# Substitutions in a nanobody against a plasmid replication, integration and excision activator

## The binding site and the starting design

The site posed a mixed chemical problem. Helical residues offered an aromatic ring beside an acidic group, while nearby strands presented a broad indole ring among lysines and small polar side chains. A binder had to cover the greasy surfaces without stranding the charged and polar groups around them.

The target was the plasmid replication, integration and excision activator from Actinomycetes, and the binder was a nanobody of 116 residues. Structures and binding changes alike were computed; nothing was measured in the laboratory.

Target sequence: MAIPHNFRVTFDEAFPHGCYMVGEVEQIKDFEASTASKPVFARDKATGEFVWQVTVVDCDPDARDKTVKIKVSSPVRPVPPAPLAGLPFIPVEFDGMTVTPWLNGQRIAYSVRAREMRAPRAAGKPSTASAGSAAGKDAA

Starting nanobody sequence: QVQLVESGGGLVRTGGSLRLSCAASGSFSGITAMKWYRQAPGLQREWIATIKRDGKVDYASSVEGRFTGSRENEETVYLYLNNLEPEDTAVYYCEVRHEFESENYWGQGTQVTVSS

This is the structural model for those sequences.
């Protein structure tokens, strides 16, 4: 049996309590190819897209790791969704997630990847009426 | 957790040679490349060599032809410093990153002093 090294997961499976973004979206450098004066940005080997990193706080009170770094493959910098109204929190969700288990010393750790960062579907995201409120372009 | 230890520095006369080593320890498989840097007093840290996972080495132009990098195994690399000049005086550091992490690890450095 050839079990793949990485596994597809849904956002709800990985973050059943949700998460929110902290800090800024970072562009990951290719460690091997970069020099001090000539940065080379990492690309996803499967897609050729740039690799970005988003740091989130897991809302699960029982999470072993409260902070998770998620690598997003995208040709452009992912744009964070709007914060919740009246709160300094940016709830986020991810599509196209995969996880890769690995041994970090004696502990199993997970490398988490996603294809897209988006607003939560049920709360916090401006509706498609925001896309429609750029209405001159939608009406065109 | 990864610990990096550089060694092999010391005092040498102009034209002399040294071998530096950098060893990663701990339960740390999956190191892809190991890099050498140096920092002279009052200057910014300068990249000097990248020893790739396959053992191929890229060099900064300032040291190409005089310095030779090699890889003993996944956790250990060497840097052979030949034909040393006083301007090579610096603290020499190594840097690594695990393929599944985004953070880099640095050693404490080893001092190389080249006298006239």
């Amino acid at each position: 049996m050839a079990i793949p090294h990485n596994f597809r997961v849904t956002f709800d499976e990985a973050f059943p309590h949700g998460c929110y973004m902290v800090g800024e979206v970072e562009q990951i450098k290719d460690f091997e190819a970069s020099t001090a004066s000539k940065p080379v940005f990492a690309r996803d080997k499967a897609t050729g897209e740039f690799v970005w990193q988003v740091t989130v706080v897991d809302c699960d009170p029982d999470a072993r790791d409260k902070t998770v770094k998620i690598k997003v493959s995208s040709p452009v910098r992912p744009v964070p969704p709007a914060p919740l109204a009246g709160l300094p929190f940016i709830p986020v969700e991810f599509d196209g997630m995969t996880v890769t288990p690995w041994l970090n010393g004696q502990r199993i750790a997970y490398s988490v990847r996603a294809r897209e960062m988006r607003a939560p579907r049920a709360a916090g995201k401006p509706s498609t009426a925001s896309a429609g409120s750029a209405a001159g372009k939608d009406a065109a | 957790q990864v610990q990096l230890v550089e060694s092999g520095g010391g005092l040498v006369r102009t034209g002399g040679s040294l071998r530096l080593s950098c060893a990663a320890s701990g339960s740390f498989s999956g190191i892809t490349a190991m890099k050498w840097y140096r920092q002279a007093p009052g200057l910014q840290r300068e990249w000097i060599a990248t020893i790739k996972r396959d053992g191929k080495v890229d060099y900064a132009s300032s040291v190409e032809g005089r310095f030779t990098g090699s890889r003993e195994n996944e956790e250990t690399v060497y840097l052979y410093l030949n034909n040393l000049e006083p301007e090579d005086t610096a603290v020499y550091y190594c840097e690594v990153r695990h393929e599944f992490e985004s953070e880099n690890y640095w050693g404490q450095g080893t001092q190389v002093t080249v006298s006239s």

Residues are numbered sequentially along each chain as shown, not by an antibody scheme. In the starting model, binder residues A33 and K35 in CDR1 and E95 and R97 in CDR3 lay against target F31. Binder K52 in CDR2 reached target E32. Further along CDR3, F100 covered target T100, W102 and S111, S102 hydrogen-bonded to target Q53, and E103 formed a salt bridge with target K69. This design was the first parent sequence.

## Trial 1: E95I

The first substitution, E95I, replaced an acidic CDR3 side chain with a branched hydrophobic one. Predicted affinity was essentially unchanged, and the parent sequence was kept. Glutamate had rested against target F31, and isoleucine did the same. The aromatic surface probably accepted either side chain, since both could cover part of it.

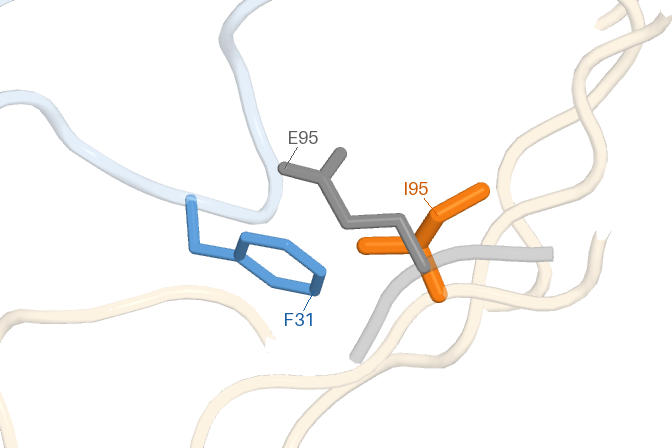
Close-up of E95I with target F31; the old side chain is gray, the new one orange and the target's residue blue. Dashes in these pictures mark polar contacts in a single prediction; the text follows the consensus of the predictions, so the two can differ.

## Trial 2: F100L

F100L exchanged an aromatic CDR3 side chain for a smaller aliphatic one. The variant ranked level with the parent sequence, which stayed in place. Both side chains contacted target T100, W102 and S111. The leucine model also showed backbone hydrogen bonds from L100 to target K71 and from binder R53 to target E32. Retained hydrophobic cover may explain the even result; the extra bonds brought no visible gain.

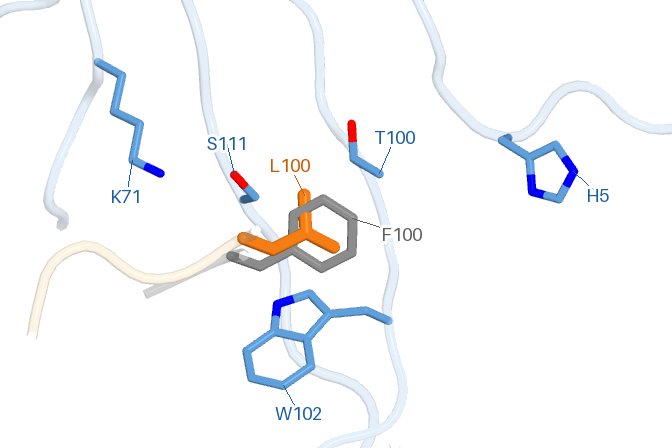
Close-up of F100L with target H5, K71, T100, W102 and S111.

## Trial 3: K52R

K52R swapped one positively charged CDR2 side chain for another. The modelled interface neither improved nor deteriorated appreciably, so K52 remained. Lysine and arginine both sat against target E32, and a backbone hydrogen bond from binder R53 to E32 appeared alongside the change. The likely reason for the tie is that positive charge was preserved opposite an acidic residue.

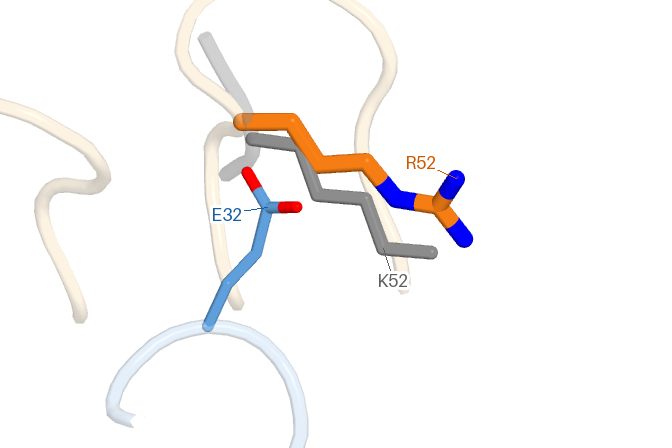
Close-up of K52R with target E32.

## Trial 4: R97Y

R97Y replaced a charged, flexible CDR3 side chain with an aromatic one. Predicted binding was far stronger, and Y97 was carried forward in a new parent sequence. The side chain of R97 had hydrogen-bonded to the backbone of target K29 while lying against F31. Y97 gave up that bond but kept the contact with F31.

Elsewhere, binder S27 gained a hydrogen bond to target N104, and the backbone of binder R53 gained one to E32, although R53 also came close to the like charge of target K45. Binder N104 lost its contact with F31. An aromatic side chain plausibly suits the F31 ring better than a charged one, but the surrounding shifts may have contributed.

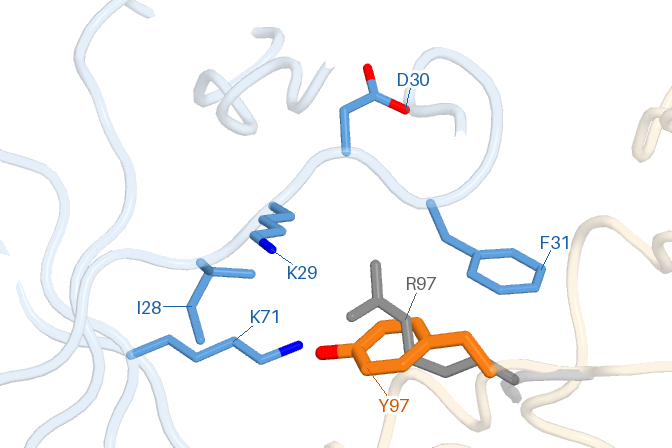
Close-up of R97Y with target I28, K29, D30, F31 and K71.

## Trial 5: R53K

R53K, in CDR2, was a conservative change that kept the positive charge. It ranked about level with the parent sequence and was not carried forward. The backbone of R53 had hydrogen-bonded to target E32, with its charge near that of target K45. In the new model K53 had only a marginal contact with E32, and the closeness to K45 was no longer seen. Loss of the bond and relief of the like-charge contact may have offset each other, though the contacts cannot settle this.

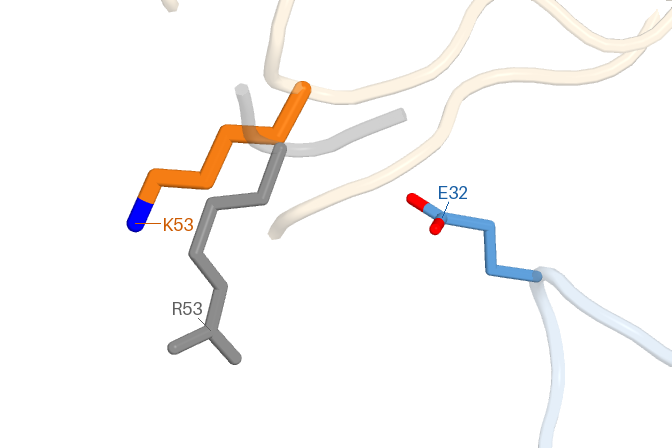
Close-up of R53K with target E32.

## Trial 6: E95I beside Y97

E95I was tried again, now with Y97 nearby in the sequence. This time predicted affinity decreased, and E95 was retained. The listed contact was the same before and after: glutamate and then isoleucine against target F31. The contacts therefore do not explain the loss. Comparison with the first trial suggests only that the effect of position 95 depended on the rest of the interface.

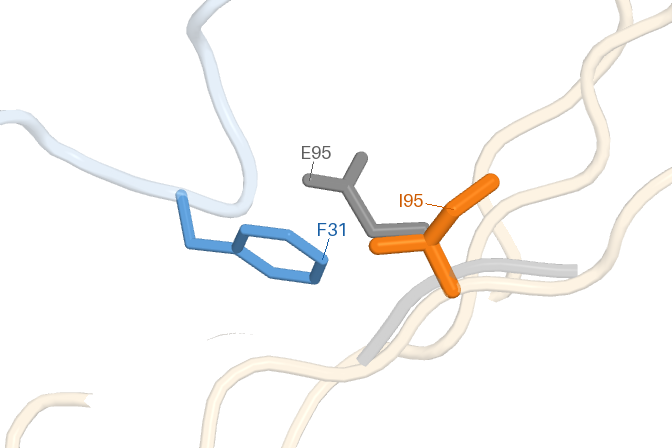
Close-up of E95I in the Y97 background with target F31.

## Trial 7: A33G

A33G removed the small methyl side chain from a CDR1 position facing the target helix. The modelled interface improved plainly, and G33 joined Y97 in the parent sequence. A33 had touched target F31 and E32; G33 instead made a backbone hydrogen bond to E32. Binder T32 now met F31, and binder T50 met E32. Glycine's lack of a side chain probably allowed a closer approach here.

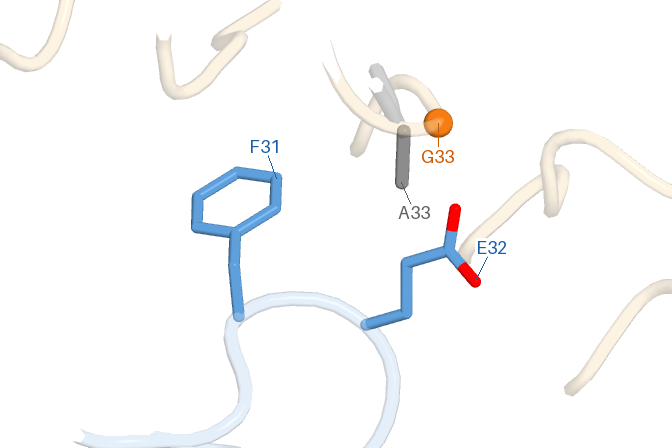
Close-up of A33G with target F31 and E32.

## Trial 8: G33E

G33E placed a long, acidic side chain at the same CDR1 position. Predicted binding was far weaker, and G33 stayed. The parent's backbone hydrogen bond to target E32 could not be compared with a new contact, because the model gave no dependable placement for the variant. Added bulk is a likely cause, and negative charge near acidic E32 would not be expected to help.

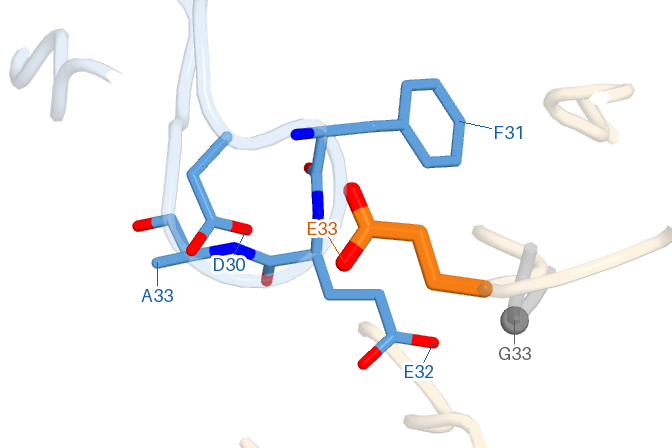
Close-up of G33E, laid onto the earlier design's pose, with target D30, F31, E32 and A33.

## Trial 9: G33V

G33V introduced a compact, branched hydrophobic side chain. The variant ranked worse than the parent sequence, which was left unchanged. V33 touched target F31 and E32, but the backbone hydrogen bond to E32 was gone, as were the contacts of binder T32 with F31 and T50 with E32. Even this modest added size probably disturbed the close fit around glycine.

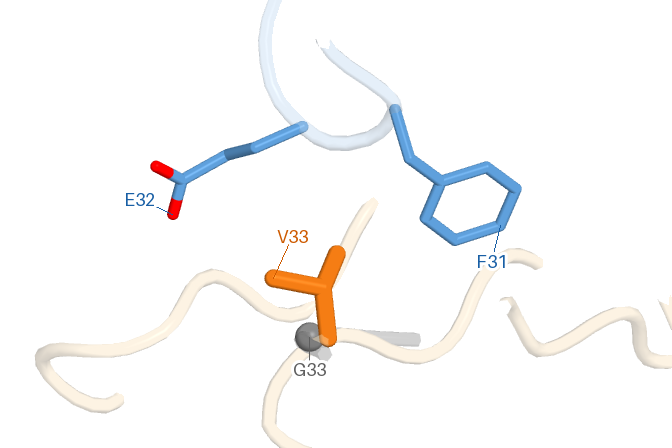
Close-up of G33V with target F31 and E32.

## Trial 10: F100Y

F100Y kept the aromatic ring in CDR3 and added a hydroxyl group. Predicted affinity was about the same, and F100 was retained. Y100 still covered target W102 and S111, though the contact with target T100 disappeared. Preserved aromatic cover over W102 may account for the small effect.

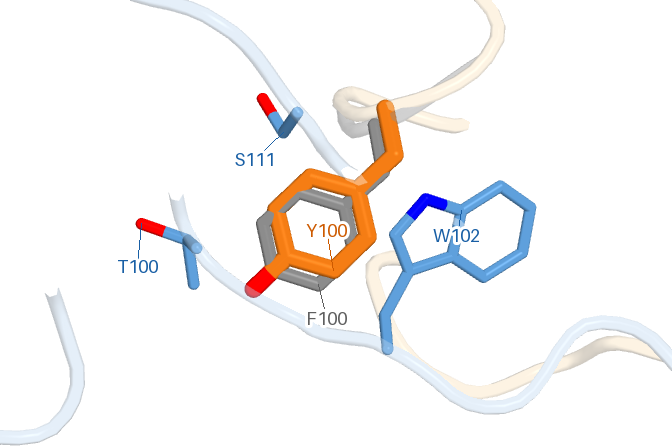
Close-up of F100Y with target T100, W102 and S111.

## Trial 11: G33N

G33N put an uncharged polar side chain into CDR1 where glycine had been. The predicted interface deteriorated sharply, leaving the parent sequence in place. No trustworthy arrangement emerged for N33, so its contacts cannot be described. The result is consistent with a position that has little room for a side chain, even one without charge.

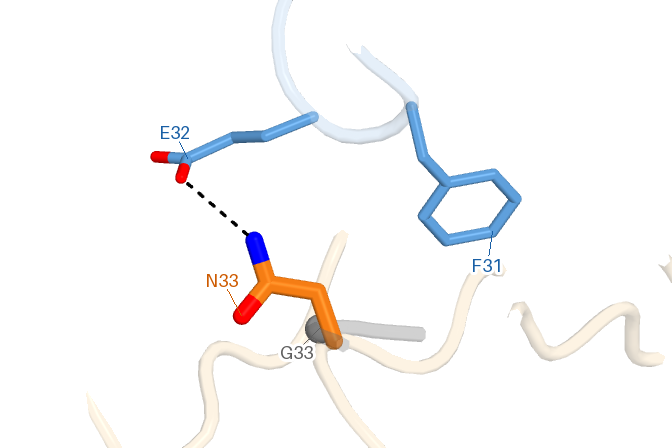
Close-up of G33N with target F31 and E32.

## Trial 12: G33K

G33K set a long, positively charged side chain opposite the target's acidic helix residue. It ranked far worse than the parent sequence, and glycine was kept. K33 did contact target F31 and E32, and binder S102 gained a hydrogen bond to target K71. Against this, G33's backbone bond to E32 was lost, together with the S27 side-chain hydrogen bond to the backbone of target G105 and the T32 and T50 contacts. Opposite charge evidently did not make up for the added bulk in the model.

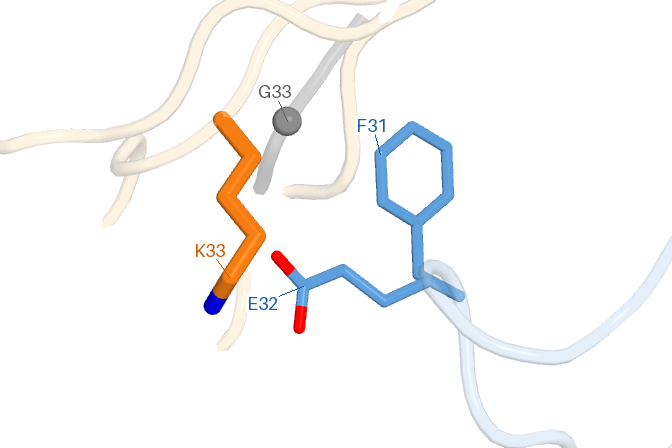
Close-up of G33K with target F31 and E32.

## Trial 13: G33Y

G33Y brought a large aromatic side chain to the CDR1 site beside target F31. Predicted binding was much weaker, and the parent sequence stood. The model did not settle on a reliable position for Y33, so no replacement for G33's bond to E32 could be read. Size again seems the simplest explanation: potential aromatic contact did not rescue the fit.

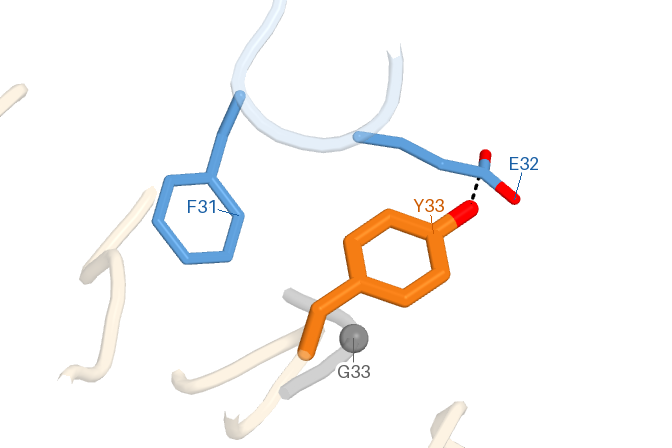
Close-up of G33Y with target F31 and E32.

## Trial 14: Y97I

Y97I traded the aromatic CDR3 side chain for an aliphatic one. Predicted affinity fell by a large margin, and Y97 was retained. I97 still touched target F31, but other contacts vanished: binder S27 with the G105 backbone, binder T32 with F31, and the salt bridge between binder E103 and target K69. Hydrophobicity alone was apparently not enough at this position, where the aromatic ring may matter.

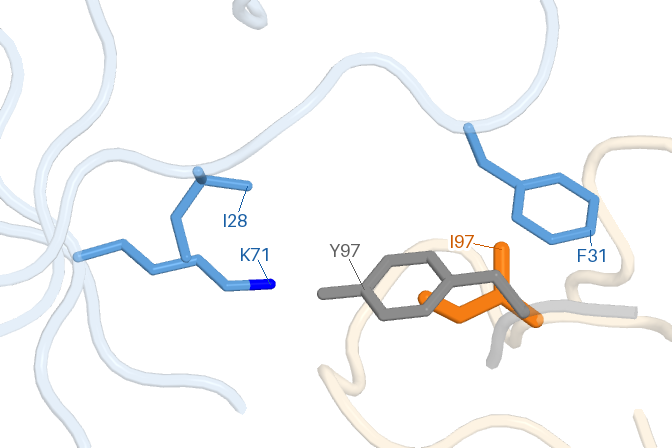
Close-up of Y97I with target I28, F31 and K71.

## Trial 15: E101L

E101L replaced an acidic CDR3 side chain with a hydrophobic one. The two versions ranked nearly equal, and E101 was kept. Both residues made a backbone hydrogen bond to target K69 and lay against target W102. Because these contacts survived, the loss of the acidic group probably had little consequence.

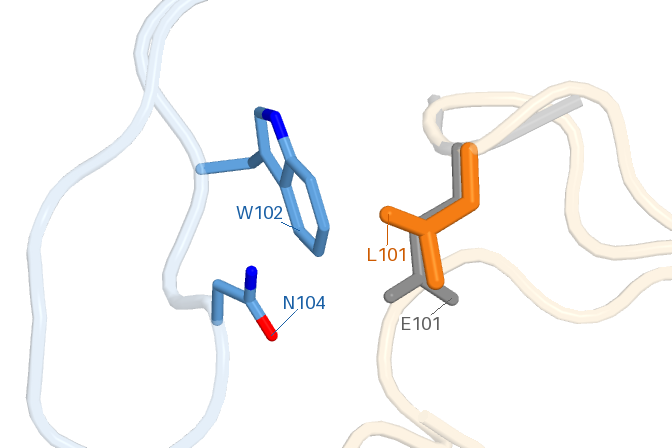
Close-up of E101L with target W102 and N104.

## The final design

The best-ranked design combined R97Y and A33G, and its predicted binding was far stronger than that of the starting nanobody.

Final nanobody sequence: QVQLVESGGGLVRTGGSLRLSCAASGSFSGITGMKWYRQAPGLQREWIATIKRDGKVDYASSVEGRFTGSRENEETVYLYLNNLEPEDTAVYYCEVYHEFESENYWGQGTQVTVSS

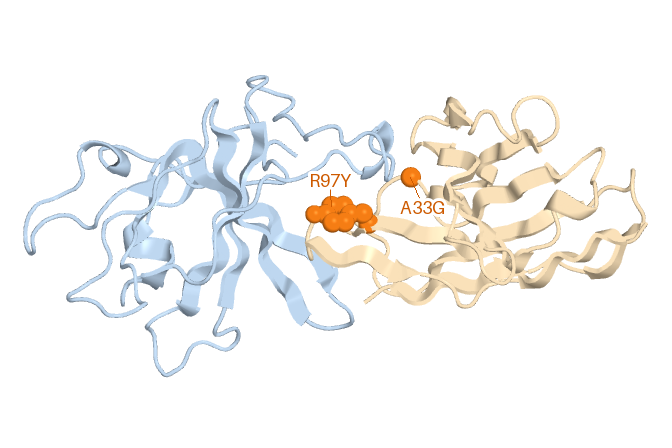
The whole final complex, with the target pale blue, the binder pale orange and the side chains that differ from the start shown as orange spheres.

## What this target wants from a binder

The predictions favor close packing against target F31 and E32. At binder position 33, glycine ranked best: alanine was weaker, valine weaker too, and glutamate, asparagine, lysine and tyrosine much weaker. The advice is to avoid side chains there, whatever their charge or polarity. At position 97, tyrosine was strongly preferred to both arginine and isoleucine, which supports an aromatic side chain facing F31; other aromatics were not tried.

Position 100 calls for a sizeable hydrophobic or aromatic side chain over target W102, since phenylalanine, leucine and tyrosine ranked alike. Positions 52 and 53 accepted either lysine or arginine near E32, but uncharged alternatives were not tested. Position 101 tolerated glutamate or leucine while its backbone bond to K69 remained. Glutamate is the safer choice at 95, because isoleucine was neutral beside R97 but unfavorable beside Y97.

The final model also kept K35 against F31, H98 against W102, S102 bonded to Q53 and E103 paired with K69. None of these was substituted, so their importance is inferred from contacts alone. Preserving them while keeping position 33 bare and position 97 aromatic is the course the predictions favor.